User: The target is a carrier domain-containing protein from a Flavobacteriales bacterium.

Target sequence: MGIHSNKILIQTEIMTKEDFFNQVEELLELEGELETNADTSIEDILEIDSLGHITLISLIKDSFGVEIKAEDFSQFDTLEDIVSKIGEANFA

Starting binder: MEEEGGGLRLRVRRMEREGDNWIVDIEISNRRDTWIMIMFVDLSKPPRPRVKVEYSESLLSAVNTDQVRMLRRFLRRIVADVEAR

Computed backbone of the complex, before any changes:
């Protein structure tokens, strides 16, 4: 048996950017507080939910298998910067 | 304060007040590991408390999104408790 090393099972549904933004909005409870899209400020998100970075790190790991460290958040201005860090190829 | 569910146990070990600031030690455990999270709550600029946490990277590697949601809710309960005091 030569093939047994499929270490990562890819989800049958690839998440769109819009799906990702909707997940961020839902998990961080931003409805009615912020419009959640590519231009949404990371600083504004964290002002509403100062613990939001731990949720985002976990979501990104679970959804894309990408590790983002808490220290990386100083480099992000908007949600689009996070998308770029994840890699555009990982989105539908 | 203590909560258990989803494979995690969450417990406040200690709370200390310094002026308008609180320092809270939270024990987070599952069947295999125990972590300490330190939460800093700054109440000096109402109406919104400002919260920061320190934790080991190994915690976030070990927990899933549902467990993080539970953890975040627990932290919010602590903040509400210290605001009420």
């Amino acid at each position: 048996m030569g093939i047994h090393s499929n270490k990562i099972l890819i989800q049958t549904e690839i998440m769109t950017k819009e799906d990702f933004f909707n997940q961020v909005e839902e998990l961080l409870e931003l409805e009615g507080e912020l419009e959640t899209n590519a231009d949404t400020s990371i600083e504004d998100i964290l002002e509403i939910d100062s613990l939001g970075h731990i949720t985002l790190i976990s979501l990104i790991k679970d959804s894309f298998g990408v590790e983002i460290k808490a220290e990386d958040f100083s480099q992000f201005d908007t949600l689009e910067d996070i998308v770029s860090k994840i890699g555009e190829a990982n989105f539908a | 304060m203590e909560e258990e569910g989803g494979g995690l146990r969450l417990r406040v070990r200690r709370m200390e007040r310094e002026g308008d600031n609180w320092i809270v030690d939270i024990e987070i455990s599952n069947r295999r590991d125990t972590w300490i999270m330190i939460m800093f709550v700054d109440l000096s600029k109402p109406p919104r408390p400002r919260v920061k946490v320190e934790y080991s990277e190994s915690l976030l590697s070990a927990v899933n999104t549902d467990q993080v949601r539970m953890l975040r809710r627990f932290l919010r309960r602590i903040v509400a408790d210290v605001e009420a005091r």

Advisor: Every structure and binding outcome here is computed, not measured.

User: Before I order the binder mutation Met39Phe, does it hurt binding?

Advisor: No, it is predicted to help greatly, and this variant becomes the template. Met39, on a strand, has no stable target contact, and Phe39 only grazes target Leu51. Binder Arg72 gains contact with target Ile54, while some backbone hydrogen bonds disappear elsewhere. These contacts don't explain so large a gain.

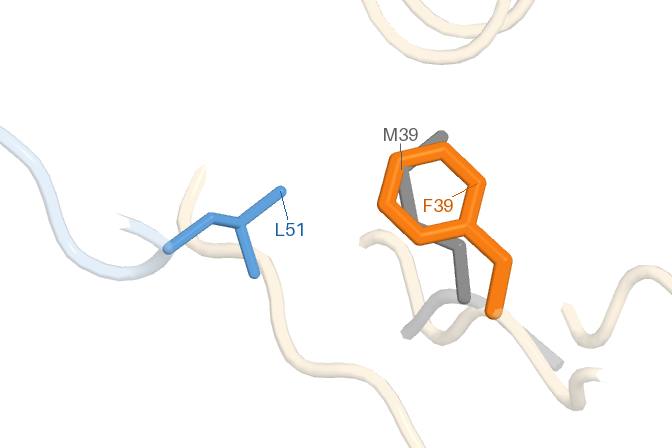
Met39Phe beside target Leu51, with the old side chain gray, the new one orange and target residues blue. These views use one predicted model apiece and draw its polar contacts as dashes; the description keeps to bonds found in a majority of the models.

User: Does Val63Asn with Arg72Met help or hurt?

Advisor: It hurts predicted binding. In the binder's second helix, Arg72 forms a salt bridge with target Asp49 and a hydrogen bond to Thr55, both lost with methionine. Loop residue 63 also loses its backbone hydrogen bond to target Lys61. Either mutation could be responsible.

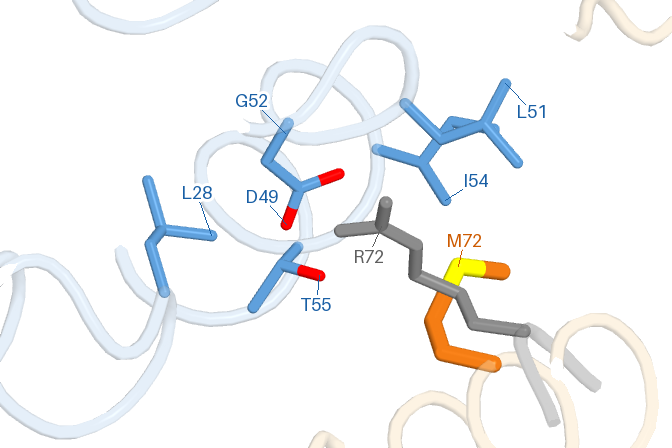
Arg72Met with target Asp49, Leu51, Ile54 and Thr55.

User: Does the Leu75Ile variant show enhanced affinity over the template?

Advisor: No, predicted affinity is comparable, so the template stays. This second-helix position goes from brushing target Leu51 to resting against it, but the binder shifts and its Val51 loses contact with that leucine. The changes may cancel.

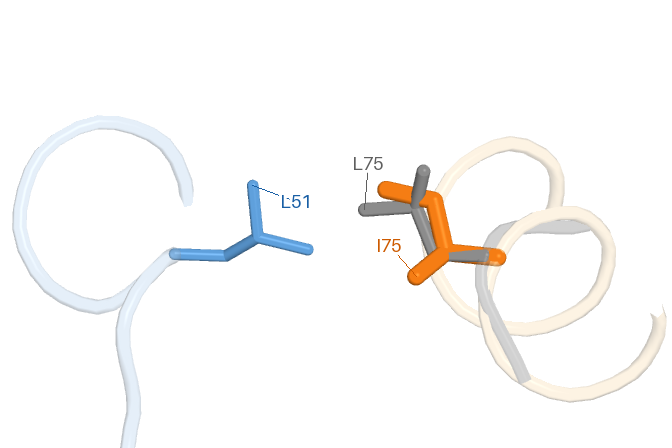
Leu75Ile near target Leu51, with the old binder laid onto the new pose.

User: Is Leu60Ala with Ser61Gln an improvement or a regression?

Advisor: A predicted improvement, and the new template. Both lie in the first helix. Ala60 keeps leucine's contact with target Ile54 but loses Ile57. Where serine hardly reaches the target, the longer Gln61 hydrogen-bonds to Lys61 and the Ile68 backbone and lies against Glu67. The binder also shifts, its Tyr55 and Glu57 gaining hydrogen bonds to the target backbone. Neither mutation can take sole credit.

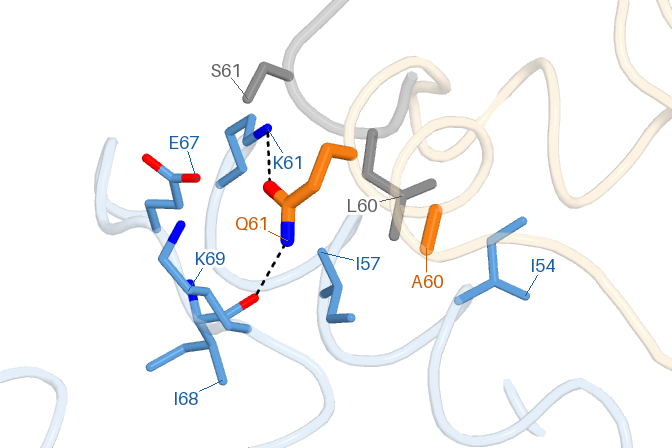
Leu60Ala and Ser61Gln with target Ile54, Ile57, Lys61, Glu67 and Ile68.

User: What does Val68Asn do to binding?

Advisor: It sharply weakens predicted binding. Val68, in the second helix, sits against target Thr55. Asparagine keeps that contact and adds a hydrogen bond, which probably fails to repay the cost of shielding a polar group from water.

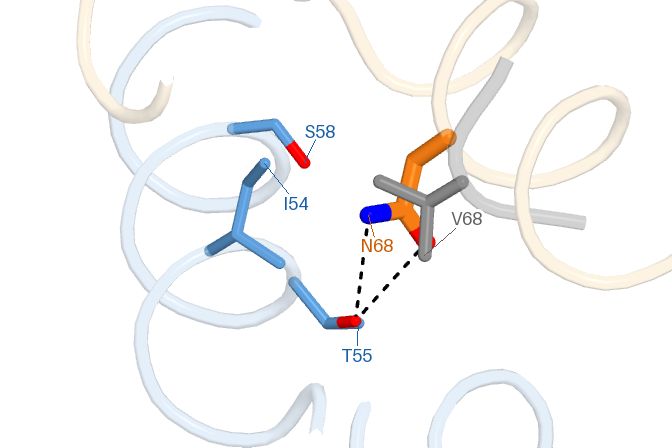
Val68Asn with target Ile54, Thr55 and Ser58.

User: Could you tell me whether Tyr55Phe with Val68Asp improves affinity?

Advisor: No, predicted affinity drops steeply. Phe55, in a loop, still touches target Ile54 but lacks the hydroxyl that bonds to its backbone. Asp68 hydrogen-bonds to target Thr55, yet puts a charge where even asparagine fares badly. Binder Glu57 and Gln61 also lose hydrogen bonds.

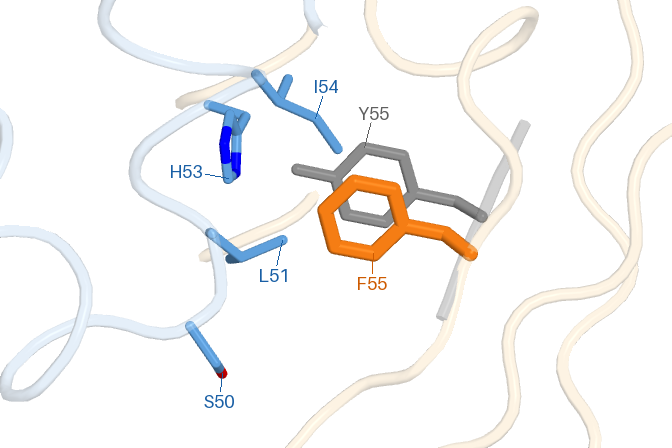
Tyr55Phe with target Ser50, Leu51, His53 and Ile54.

User: Would Val53Ala with Asn64Ser hurt binding?

Advisor: No, the pair is essentially neutral in the prediction, and is not kept. Strand residue 53 trades packing against target Ser50 and Leu51 for a backbone hydrogen bond to Ser50, while binder Tyr55 reaches Leu51, perhaps compensating. Loop residue 64 only skims the target either way.

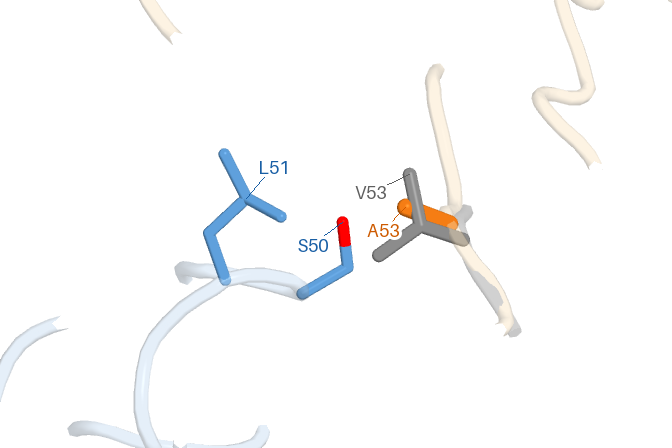
Val53Ala with target Ser50 and Leu51.

User: Does Gln61Glu with Arg69Glu help or hurt?

Advisor: It hurts predicted binding badly. Glu61 retains just the backbone bond to target Lys61. Unlike glutamine, its side chain cannot donate a hydrogen bond to the target's Ile68 backbone. In the second helix, Glu69 still touches target Leu27 but brings negative charge near Glu29. Both changes plausibly contribute.

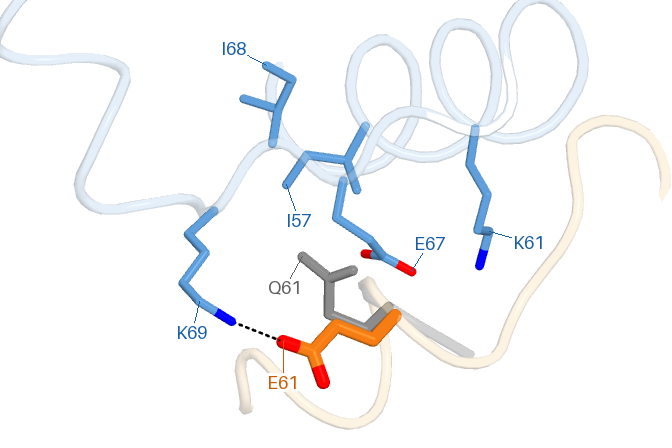
Gln61Glu with target Lys61, Glu67 and Ile68.

User: Does Leu59Val with Leu71Ala enhance affinity?

Advisor: No, predicted affinity is greatly diminished. Leu59, in the first helix, leans on target Ile54, which the shorter valine scarcely reaches. Position 71, in the second helix, only grazes target Leu51 with either side chain. The lost Ile54 packing is the likelier cause.

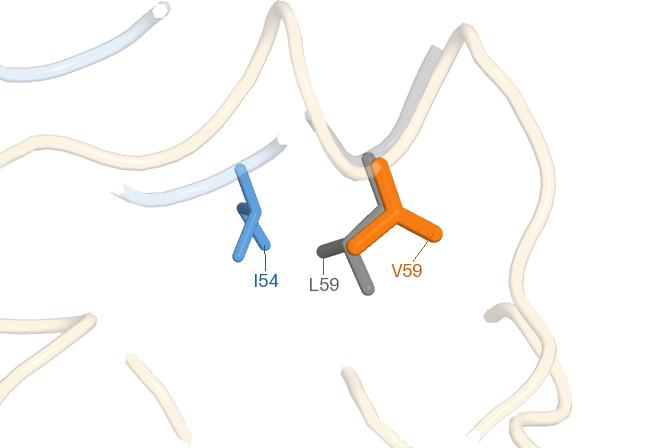
Leu59Val beside target Ile54.

User: Is Glu57Asn with Thr65Gln an improvement or a regression?

Advisor: A large predicted regression. In the first helix, Asn57 loses glutamate's contact with target Lys69 and its hydrogen bond to the Ala70 backbone. In the second, Thr65 nestles among target Leu27, Ser58, Leu59 and Asp62; glutamine loses Leu27 and the side-chain bond to Asp62. Either loss could matter.

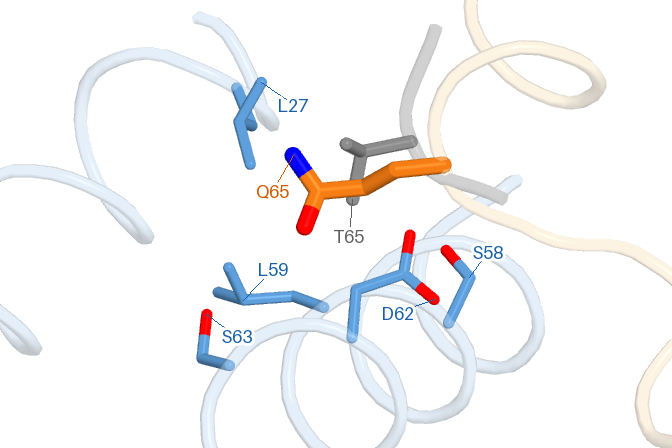
Thr65Gln with target Leu27, Ser58, Leu59 and Asp62.

User: What does Lys52Arg do?

Advisor: Nothing notable; predicted binding holds steady and the template stands. Both side chains are positive, and at this strand position both merely brush target Ser50.

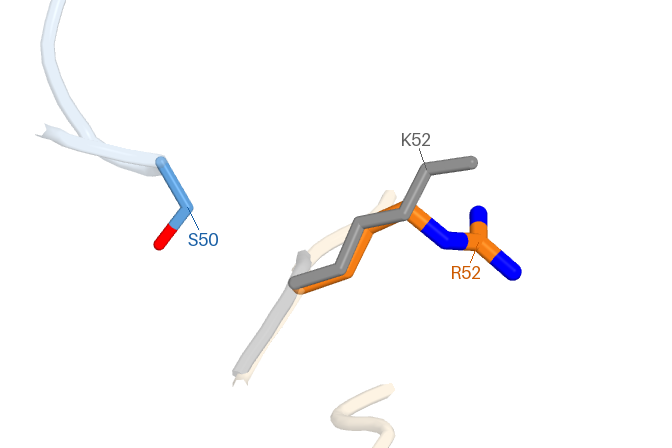
Lys52Arg beside target Ser50.

User: Does Gln61Leu with Thr65Ile improve affinity?

Advisor: No, predicted affinity falls sharply. Leu61 loses glutamine's side-chain hydrogen bonds and its contact with target Glu67. Ile65 keeps threonine's packing but has no hydroxyl for target Asp62. This suggests that nonpolar bulk cannot replace these polar contacts, though the two effects aren't separated.

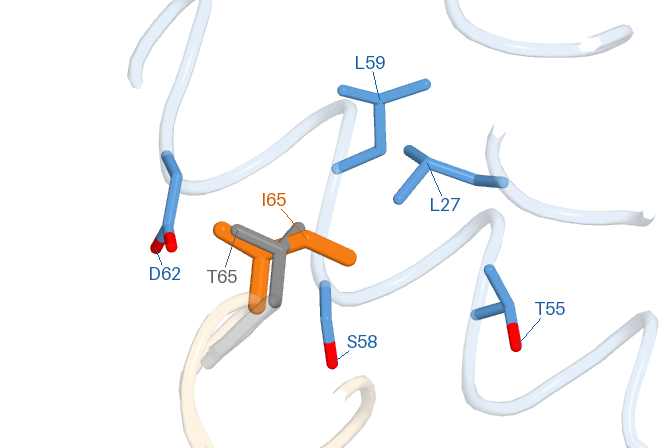
Thr65Ile with target Leu27, Ser58, Leu59 and Asp62.

User: Before I order Arg72Ala, does it hurt binding?

Advisor: Yes, predicted binding suffers greatly. Arg72 pairs with target Asp49, hydrogen-bonds to Thr55 and the Leu27 backbone, and lies against Leu51. Alanine leaves only a faint touch on Leu51. Taken with the methionine variant, this suggests the site needs arginine's charged tip as well as its reach.

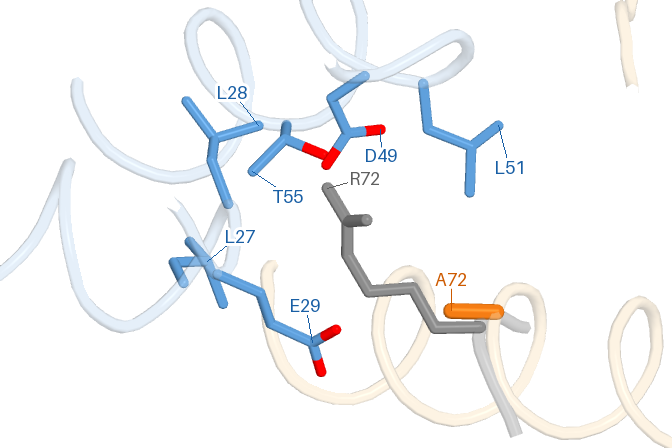
Arg72Ala with target Leu27, Asp49, Leu51 and Thr55.

User: Does Asn64Val with Arg69Tyr help or hurt?

Advisor: It hurts considerably in the prediction. Val64 sits closer against target Asp62, and Tyr69 keeps arginine's contact with target Leu27, while binder Glu57 loses target Lys69. Removing a positive charge near an acidic surface may matter, as with Arg69Glu, but the contacts don't settle it.

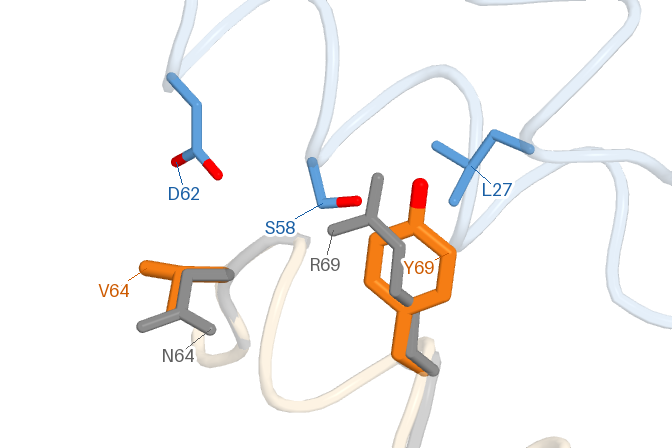
Asn64Val and Arg69Tyr with target Leu27, Ser58 and Asp62.

User: Does Val68Pro enhance affinity?

Advisor: No, predicted affinity is much diminished. Proline still meets target Thr55, but binder Tyr55 loses its hydrogen bond to target Ile54, and binder Ala60 loses contact with that residue. Proline is nonpolar but lacks a backbone NH, so it may distort the helix.

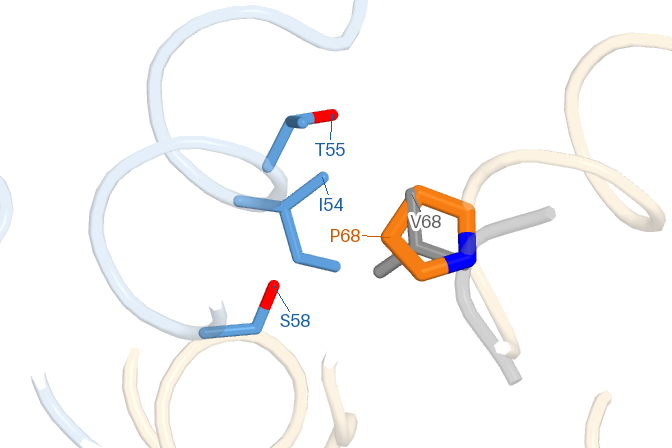
Val68Pro with target Ile54, Thr55 and Ser58.

User: Is Leu71Ala alone an improvement or a regression?

Advisor: Neither; it is predicted to perform on par and is not kept. Only a glancing contact with target Leu51 disappears. That points to Leu59Val, alone or in combination, as the trouble in the earlier pair.

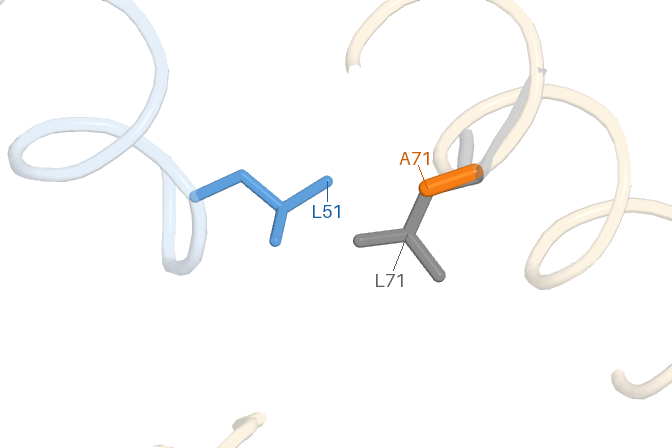
Leu71Ala beside target Leu51.

User: What does Leu71Glu with Leu75Tyr do?

Advisor: It weakens predicted binding. Glu71 brushes target Ile54 instead of Leu51, and Tyr75 rests on Leu51 as leucine does. A charge beside this nonpolar patch, or the bulkier ring, may be unfavorable, but the contacts give no clear cause.

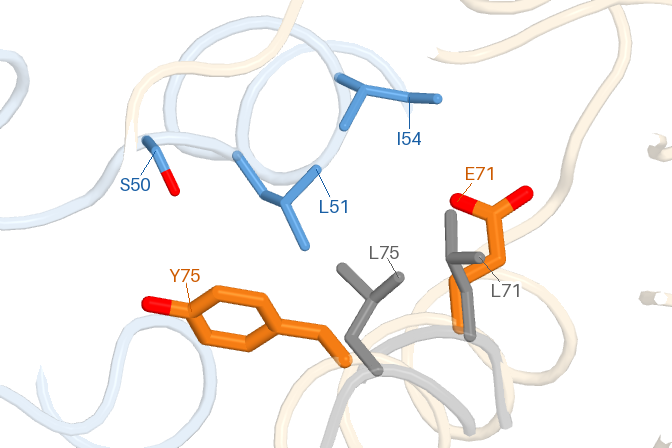
Leu71Glu and Leu75Tyr with target Ser50, Leu51 and Ile54.

User: Can you tell me whether Glu57Val improves affinity?

Advisor: No, predicted affinity drops substantially. Valine touches target Ala70 but loses the hydrogen bond to its backbone and the contact with Lys69. Binder Gln61 also loses a bond to target Lys61. As the asparagine variant hints, glutamate's length and polar end seem to secure this edge.

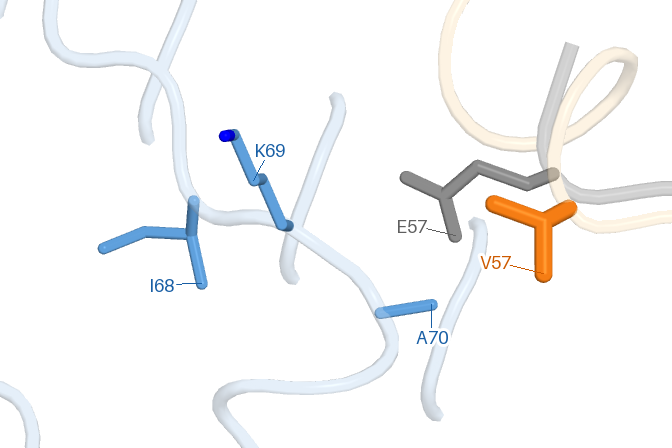
Glu57Val with target Ile68, Lys69 and Ala70.

User: Would Leu75Arg hurt binding?

Advisor: No, it is predicted to help, and this variant becomes the template. Arginine preserves leucine's contact with target Leu51 and adds a salt bridge to Asp49 and a hydrogen bond to Ser50. Its nonpolar stem and charged tip apparently suit this mixed surface, whereas isoleucine and tyrosine offer only packing.

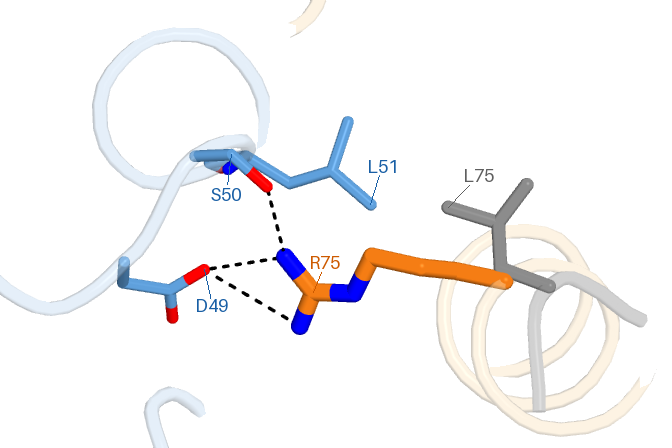
Leu75Arg with target Asp49, Ser50 and Leu51.

User: Which design is best overall, and what does this target want?

Advisor: The best carries Met39Phe, Leu60Ala, Ser61Gln and Leu75Arg. It is predicted to bind far better than the start, with a confidently modelled interface.

Final binder: MEEEGGGLRLRVRRMEREGDNWIVDIEISNRRDTWIMIFFVDLSKPPRPRVKVEYSESLAQAVNTDQVRMLRRFRRRIVADVEAR

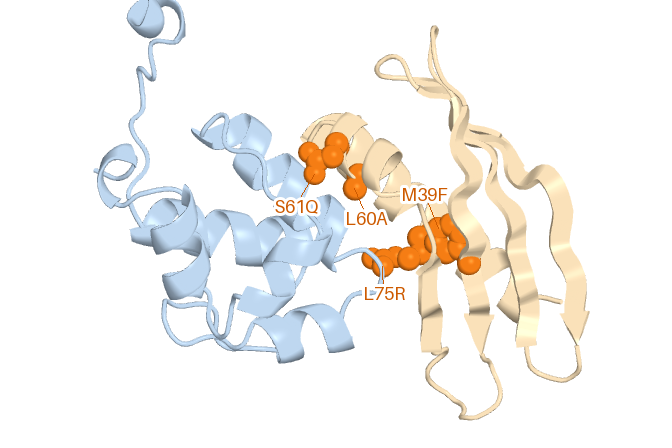
The final complex, with the target pale blue, the binder pale orange and the side chains that differ from the start as orange spheres.

The predictions favor a nonpolar center with polar contacts around it. Binder Tyr55, Leu59, Ala60 and Val68 gather on target Ile54, while Met37 and Val53 cover Leu51. Phe39 is favored too, though the contacts don't show why.

Facing the target's acidic side, the predictions favor arginine: binder Arg72 and Arg75 pair with Asp49, Arg72 and Arg76 with Glu29, and Arg69 with Glu26. Elsewhere they favor well-placed hydrogen bonds, from binder Glu57 to the target's Ala70 backbone, Gln61 to Lys61 and the Ile68 backbone, and Thr65 to Asp62. The evidence for binder positions 55, 59, 60, 61, 65 and 69 comes only from paired mutations.

Binder positions 52, 53, 64 and 71 tolerate at least some modest changes. The predictions argue against asparagine, aspartate or proline at 68, shortening Leu59, losing arginine at 69 or 72, and stripping the hydrogen-bonding groups from 57, 61 or 65.